Biochemist: The target is a putative cupredoxin-like copper-binding protein from Allobranchiibius: MTFTPGTYTFDVKNGGSATHALKIVGPGVDKSTSDIAAGKSATLTVTLKAGTYDVNCPVANHKMLGMDVKIKVA

The starting antibody Fv is: VH: EVQLVESGGGLVQPGGSLRLSCAASGFTLSSYAMNWVRQAPGKGLEWVSYISSSGSEIYYADSVKGRFTISRDNAKNSLYLQMNSLRAEDTAVYYCAREGLPMPRRIFVFLADYWGQGTLVTVSS VL: DIVMTQSPLSLPVTPGEPASISCRSSQSLRYSGGGAPLDWYLQKPGQSPQLLIYLASYRLSGVPDRFSGSGSGTDFTLKISRVEAEDVGVYYCMQSDEGWTFGQGTRLEIK

Structure prediction before any mutation:
């Protein structure tokens, strides 16, 4: 996944069977959605700089663990 | 390559017990929520149970609550389903399924992206 | 509980011809902000289910473009523009708005 620098609003849809959240961490960004119940959605607005961002699903009440997805910004 | 391989199915009498295993390879299981889904012979798919990546959240279908226990051993990259007090209607192929996070454009979606091959459980007198 | 109803339940198709499968939900399926919590799976003979389409219309990476999904609200359709031999199997729709519920399946066969 490759983006240009700028402000993005990501839509996060939970098609899983339980609560999830989505966190983006990287240059100038450390931001998460609130918890998203199964079948619901949320948005996350971040300003991306050149670099690589980690995207994961933090477990409620826990440290950053879960899926590892990366986005690259050129 | 992502693979999920179930095992532990077999023939058992009503009231008996079985423990199913799901071995993951090609990815780190601790990063993913996991589900069990079953399919009775000649029938459709029915969700059975969910466990979060850490194991802190667990849910069951009403038809199996109190009889089935989902668990995971992230160090062994494995998922389990302990099935007690089995009934004839539990006869099915049992699949484990991973919840992935594809991103088309600017949308992140949690969904079931990979399934194992299934293991057959037959509950019969 | 959301009930998912597929039609037809059996679909014999001549190779190279189109196929269309319908899925209807008992309740409207809609994410806030757009899209639908509706997925399509194919279970090939002797294999496990595999995801084809999610959000009603998005193809999973690696799925051939002859597969397309459409629909909103309560009515959804999976189309195969030109059926090939490897497309044989049972197709399931699944809703994820309230837990996971699958349709009964549509068996696609070569006639």
């Amino acid at each position: 996944m490759t983006f240009t620098p700028g402000t993005y609003t990501f839509d996060v849809k939970n098609g899983g069977s339980a609560t999830h959240a989505l966190k983006i961490v990287g240059p100038g960004v450390d931001k998460s959605t609130s918890d998203i119940a199964a079948g619901k959605s949320a948005t996350l607005t971040v300003t991306l700089k050149a670099g690589t961002y980690d995207v994961n699903c933090p477990v409620a009440n826990h440290k950053m663990l879960g899926m590892d997805v990366k986005i690259k910004v050129a | 390559e992502v693979q999920l391989v179930e095992s532990g199915g077999g023939l058992v009498q009503p009231g008996g017990s079985l423990r199913l295993s799901c071995a993951a390879s090609g990815f780190t299981l601790s990063s993913y929520a996991m589900n069990w889904v079953r399919q009775a012979p000649g029938k459709g798919l029915e969700w059975v149970s969910y466990i979060s990546s850490s194991g802190s959240e667990i849910y069951y279908a009403d038809s199996v609550k109190g009889r089935f226990t989902i668990s995971r051993d992230n160090a062994k990259n494995s998922l389990y389903l302990q099935m007690n007090s089995l009934r004839a209607e539990d006869t099915a192929v049992y699949y484990c399924a991973r919840e992935g996070l594809p991103m088309p454009r600017r949308i992140f979606v949690f969904l079931a992206d990979y399934w194992g091959q299934g293991t057959l459980v037959t509950v019969s007198s | 509980d959301i009930v998912m109803t597929q039609s037809p339940l059996s679909l014999p198709v001549t190779p190279g011809e189109p196929a269309s499968i319908s899925c209807r939900s008992s309740q409207s399926l809609r994410y806030s902000g757009g899209g639908a919590p509706l997925d399509w799976y194919l279970q090939k003979p002797g294999q496990s289910p595999q995801l084809l389409i999610y959000l009603a219309s998005y193809r999973l990476s690696g799925v051939p473009d002859r597969f397309s999904g459409s629909g909103s609200g309560t009515d959804f359709t999976l189309k195969i523009s030109r059926v090939e031999a490897e497309d044989v199997g049972v197709y399931y729709c699944m809703q994820s708005d309230e837990g996971w519920t699958f349709g009964q399946g549509t068996r696609l066969e070569i006639k």

How does it sit?

Structural biologist: Every structure and outcome here is predicted, not measured. Numbering runs sequentially along each chain, and antibody residues carry VH or VL. CDR-H3 pairs backbone to backbone with the target's D11–K13 strand, while VH L101 and F108 cover a hydrophobic patch around target L22. VH E99, VH F110 and VL W100 hold the target's G15–S17 loop.

Biochemist: What does the first step, VH E57D/R106F, do?

Structural biologist: VH E57 grazes target A18, T19 and A60; VH R106 lies on Y8 and F10. Predicted binding is stronger, and this becomes the reference. VH D57 brushes H62, while VH F106 adds target F3, plausibly because a ring suits this aromatic cluster.

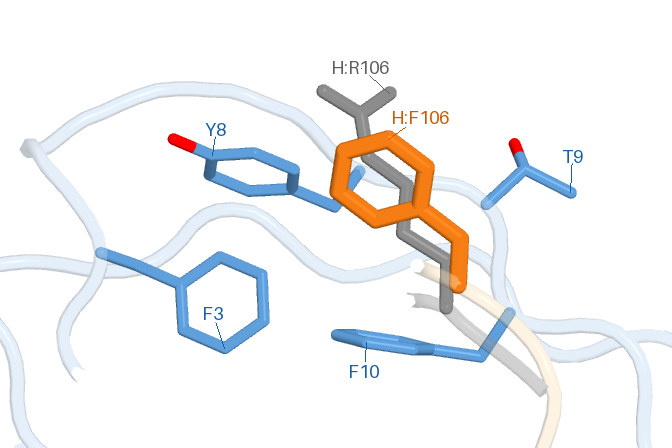
VH R106F beside target F3, Y8 and F10, with the old side chain gray, the new orange and the target blue. Only one of the repeated predictions is pictured each time, with dashes for its possible hydrogen bonds; the text goes by what most predictions agree on, which may be fewer bonds.

Biochemist: And VH F27S/S30D/N35P/S52T?

Structural biologist: VH F27 and S30 skim target D68 and L65, VH N35 hydrogen-bonds to S17, and VH S52 has no stable partner. The variant ranks far lower. No reliable binding mode emerges; proline cannot make that hydrogen bond and may distort the antibody's strand.

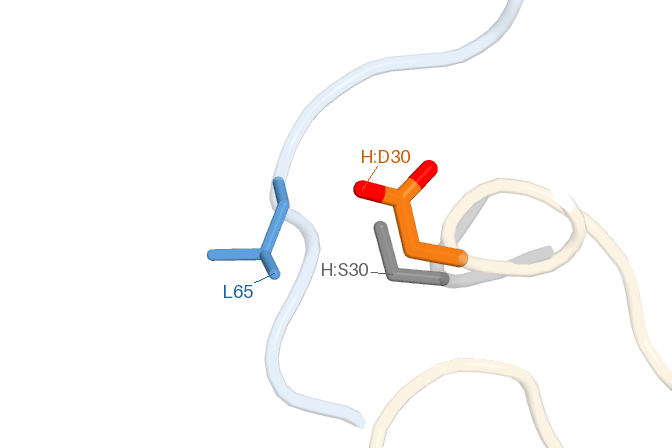
VH S30D near target L65, overlaid on the earlier design's pose.

Biochemist: What about VH S31N with VL S32D/P37L/D97E?

Structural biologist: VH S31 contacts target G66 and M67, and VL S32 hydrogen-bonds to K13 and S41. VL P37 has no steady contact, and VL D97 grazes A38 and G39. Computed binding goes up, so all four carry forward. VL D32 forms a salt bridge with K13 and VL L37 rests on G15 and G39, probably outweighing the looser contact at VH N31.

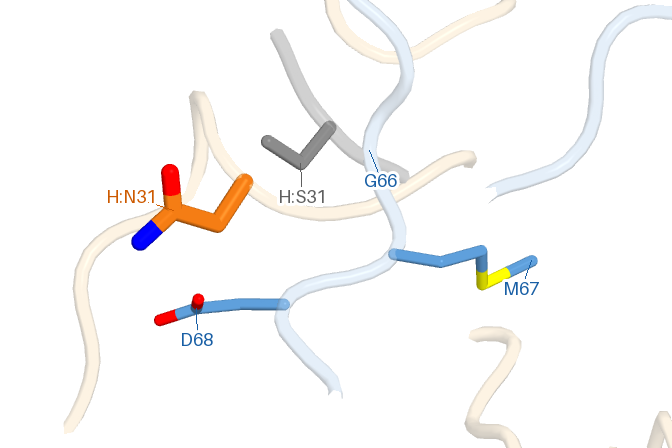
VH S31N beside target G66, M67 and D68.

Biochemist: How does VH D57T with VL W100S fare?

Structural biologist: VH D57 hydrogen-bonds to target H62; VL W100 bonds to the G15 backbone and covers G16 and S17. This is expected to be a much weaker binder. Both hydrogen bonds vanish, as do two others to S17, suggesting that the large indole helps seat the target loop.

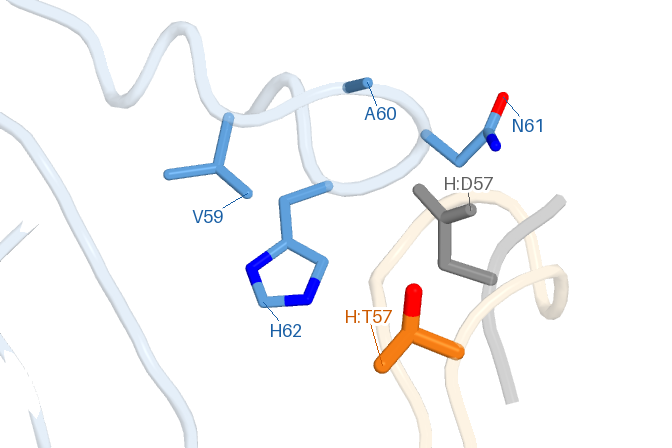
VH D57T near target A60, N61 and H62.

Biochemist: Suppose we take VH P102I/I107T?

Structural biologist: VH P102 has no lasting contact, and VH I107 lies against target D11 and K13. The pair is computed to be favorable and joins the reference. Their own contacts stay the same, but VH M103 reaches I71 and VH F108 reaches V69, so the loop may settle better.

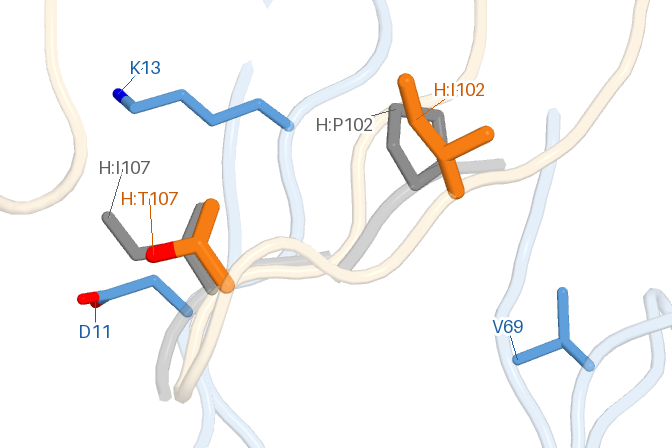
VH P102I/I107T with target D11, K13 and V69.

Biochemist: What happens with VH S54D and VL Y58I?

Structural biologist: VH S54 hydrogen-bonds to the backbone of target N61; VL Y58 has no regular partner. The ranking is about level, so the reference stays. Aspartate still touches N61 without the bond, which appears dispensable.

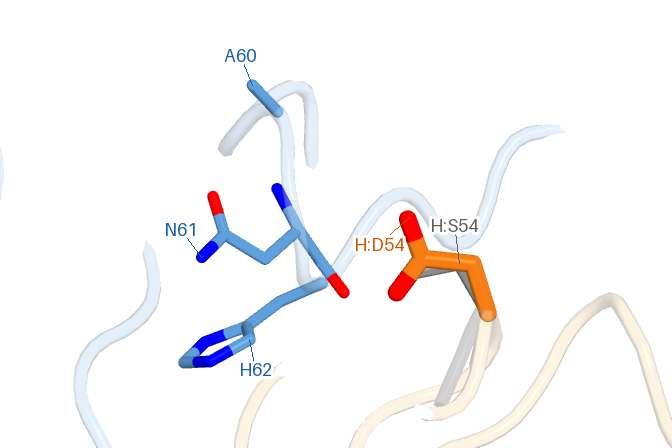
VH S54D near target A60, N61 and H62.

Biochemist: And VH F106R/T107I/L111V with VL E98D?

Structural biologist: VH F106 meets target F3, Y8 and F10, VH T107 meets D11 and K13, and VH L111 brushes G15. VL E98 has no steady contact. Computed binding goes down. Two mutations restore starting residues, and arginine again misses F3, which may explain part of the drop.

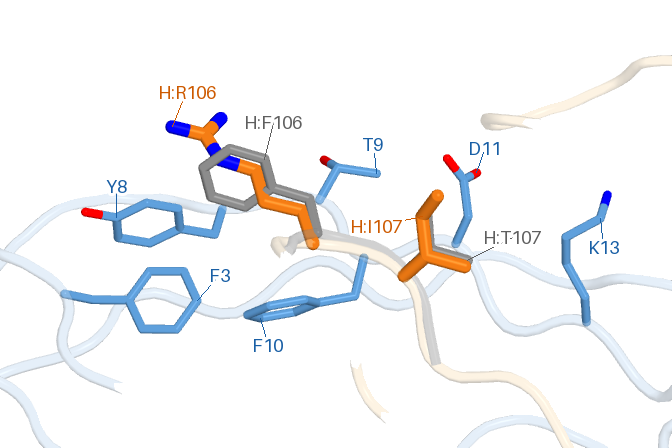
VH F106R/T107I with target F3, Y8, F10, D11 and K13.

Biochemist: What if VH S54D comes with VL A36I?

Structural biologist: VH S54 has its bond to target N61, while VL A36 makes no consistent contact. Predicted binding is essentially unchanged. The bond goes, and isoleucine only skims K13, apparently adding little.

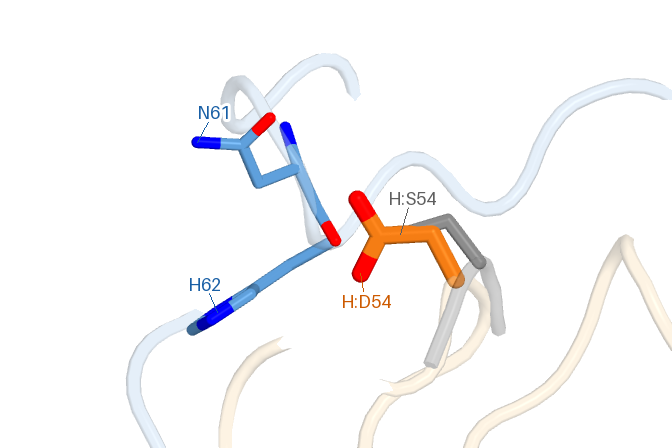
VH S54D beside target N61 and H62.

Biochemist: How about VH F106E/F110M with VL D32E/L37P?

Structural biologist: VH F106 occupies the aromatic cluster, and VH F110 rests on target N14, H20, C57 and M64. VL D32 pairs with K13, and VL L37 covers K13–G15 and G39. Predicted binding is far weaker. Methionine keeps the backbone bonds, but the F3 contact, the salt bridge and the packing at VL 37 all disappear, so the cost is probably shared.

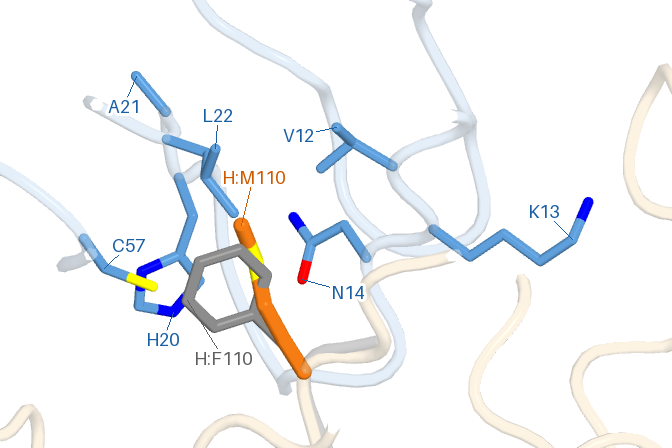
VH F110M among target N14, H20, L22 and C57.

Biochemist: And VH S54D with VL L60F?

Structural biologist: VH S54 bonds to target N61; VL L60 has no stable partner. Computed binding holds steady. Neither new residue keeps a target contact, again suggesting that the N61 bond matters little.

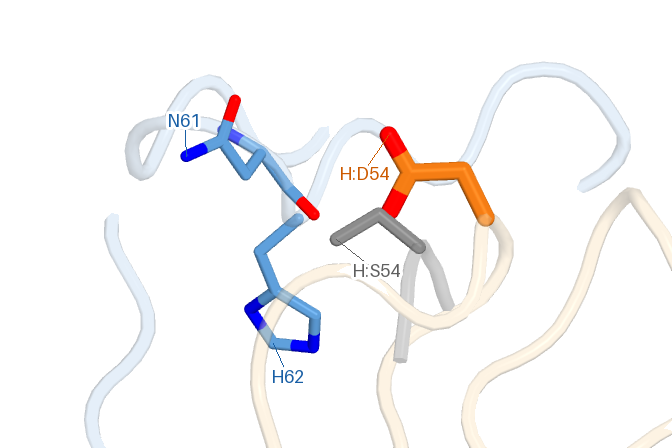
VH S54D with target N61 and H62.

Biochemist: What comes of VH Y32W/Y59M/F108T with VL D32T?

Structural biologist: VH Y32 touches target M67, VH Y59 touches A18, and VL D32 pairs with K13. VH F108 spans F10, V12, L22, V55, V69 and I71. The combination is computed to be unfavorable. Tryptophan adds G66, but the A18 contact and salt bridge go. VH T108 reaches only V12 and L22, likely leaving the patch underfilled.

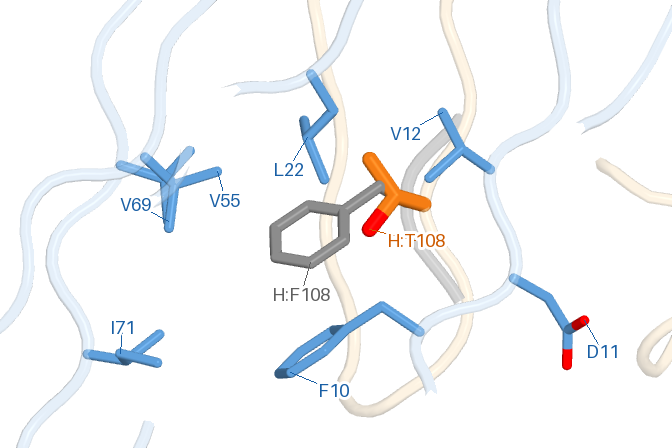
VH F108T facing target F10, V12, L22, V55, V69 and I71.

Biochemist: What about VH S54D with VL G33K?

Structural biologist: VH S54 holds the target N61 backbone, and VL G33 grazes D11. It ranks about the same, and neither mutation is kept. Lysine also just grazes D11, forming no salt bridge.

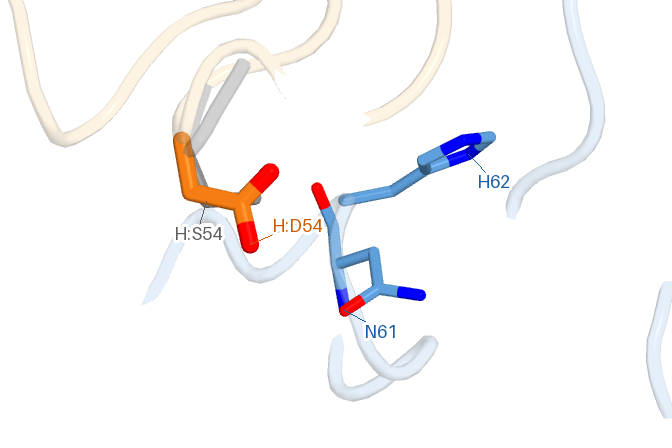
VH S54D next to target N61 and H62.

Biochemist: And VH L101P with VL G34T?

Structural biologist: VH L101 nestles against target L22, M67 and V69; VL G34 brushes D11 and K13. Computed binding drops sharply. Threonine gains a hydrogen bond to D11, but proline scarcely reaches M67, and VH F108 loses V69 and I71. Lost hydrophobic packing is the likely cause.

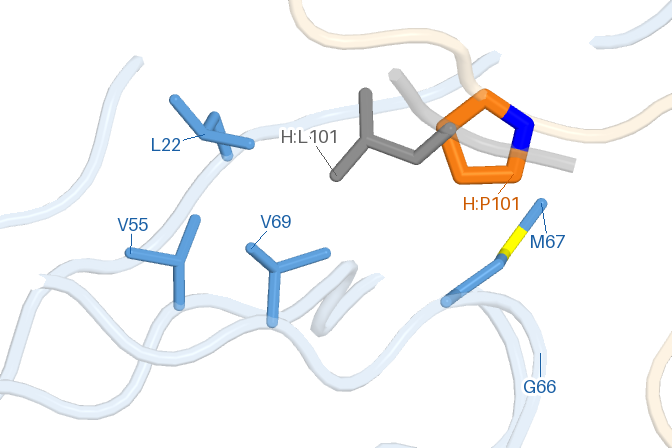
VH L101P near target L22, M67 and V69.

Biochemist: Where does VH N31W/T107N/L111Q with VL G34Q land?

Structural biologist: VH N31 touches target G66, and VH T107 lies on D11 and K13. VH L111 skims G15, and VL G34 skims D11 and K13. It ranks lower. Tryptophan spreads over M64–G66 and VH Q111 bonds to G15, but VH N107 hardly touches the strand and VH F108 loses V69 and I71. Gains at the rim seem unable to repay losses at the center.

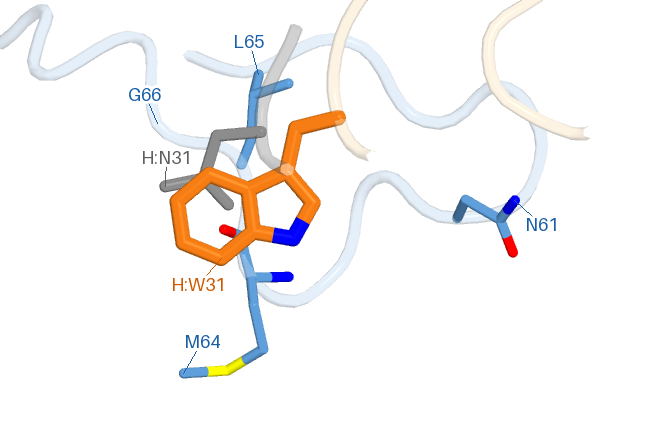
VH N31W beside target M64, L65 and G66.

Biochemist: What does VH F108V with VL S96H do?

Structural biologist: VH F108 fills the hydrophobic patch, and VL S96 touches target G15. The variant is expected to be a far weaker binder. Histidine adds a bond to G15, but valine, like threonine, reaches only V12 and L22. Hydrophobicity without size seems insufficient, though the histidine could also contribute.

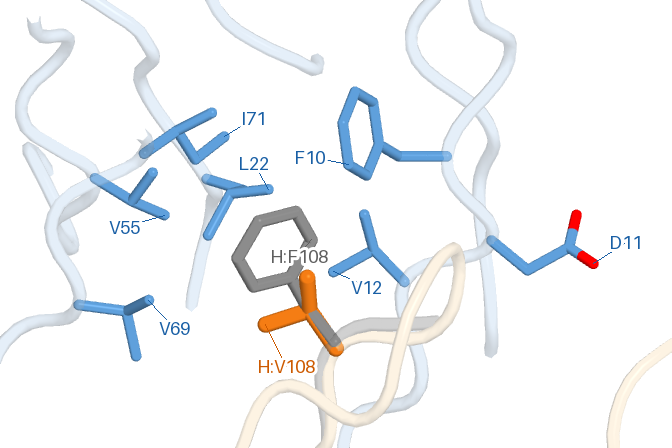
VH F108V facing target F10, V12, L22, V55, V69 and I71.

Biochemist: And VH P104H with VL G33K?

Structural biologist: VH P104 brushes target M1, and VL G33 brushes D11. Predicted binding is stronger, making this the reference. Neither new residue touches the target steadily, so the contacts do not explain the gain.

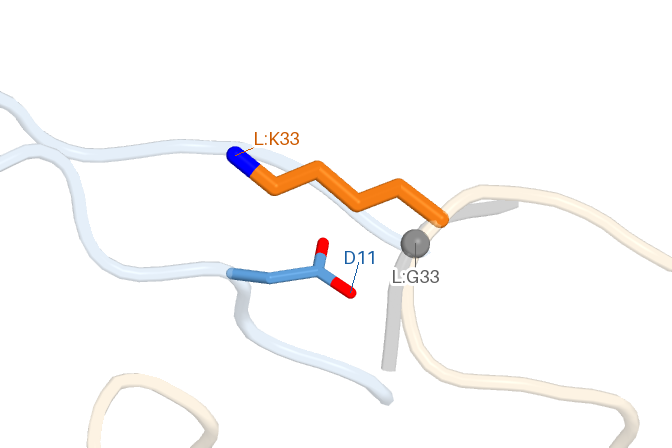
VL G33K near target D11.

Biochemist: How about VH L101N with VL K33R/L55D/W100Y?

Structural biologist: VH L101 covers target L22, M67 and V69, and VL K33 has no firm contact. VL L55 rests on K13, and VL W100 holds G15 and G16. It ranks much lower. Tyrosine preserves those loop contacts and new salt bridges reach D11 and K13, but asparagine retains only M67. As with proline, uncovering the patch probably hurts, and burying an aspartate at VL 55 might too.

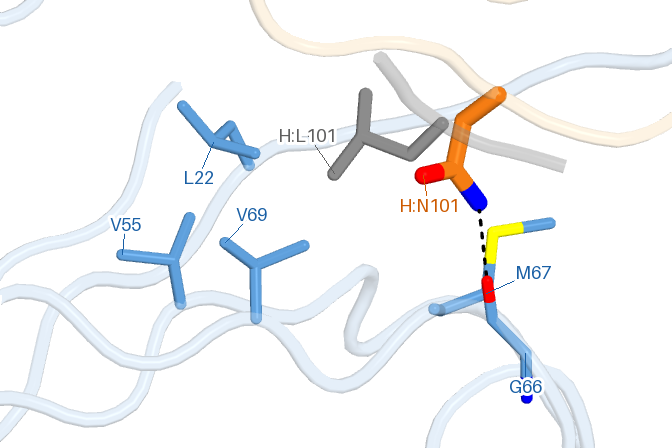
VH L101N near target L22, M67 and V69.

Biochemist: Which design comes out best?

Structural biologist: The one carrying VH S31N/E57D/P102I/P104H/R106F/I107T and VL S32D/G33K/P37L/D97E. It ranks far higher than the start, with a confidently predicted interface: VH: EVQLVESGGGLVQPGGSLRLSCAASGFTLSNYAMNWVRQAPGKGLEWVSYISSSGSDIYYADSVKGRFTISRDNAKNSLYLQMNSLRAEDTAVYYCAREGLIMHRFTFVFLADYWGQGTLVTVSS VL: DIVMTQSPLSLPVTPGEPASISCRSSQSLRYDKGGALLDWYLQKPGQSPQLLIYLASYRLSGVPDRFSGSGSGTDFTLKISRVEAEDVGVYYCMQSEEGWTFGQGTRLEIK

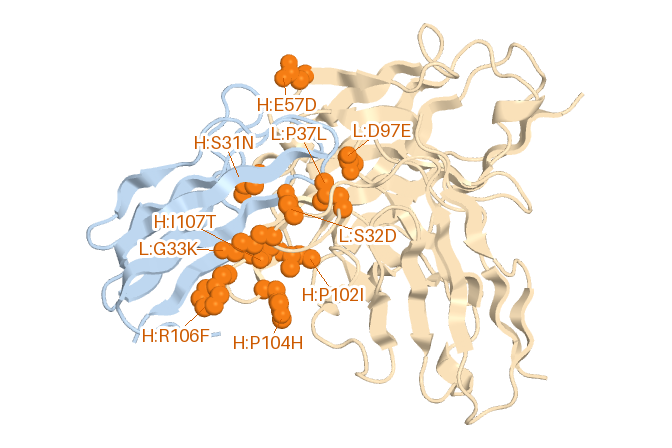
The final complex, target pale blue and binder pale orange, with side chains that differ from the start as orange spheres.

Biochemist: So what does this target want?

Structural biologist: Mutations always came in groups, so individual roles are inferred. The predictions favor a CDR-H3 that pairs with the target's D11–K13 strand and fills the neighboring hydrophobic surface: leucine at VH 101, a large ring at VH 108, and phenylalanine at VH 106 against target F3, Y8 and F10. Around the target's G15–S17 loop, they favor keeping VH N35 and E99 for hydrogen bonds, and VH F110, VL L37 and VL W100 for packing. Aspartates at VL 32 and VH 57 suit target K13 and H62, while VH 54 appears tolerant.

They disfavor smaller or polar residues at VH 101 and 108, serine at VL 100, proline at VH 35, and trading central packing for extra hydrogen bonds or salt bridges at the edge.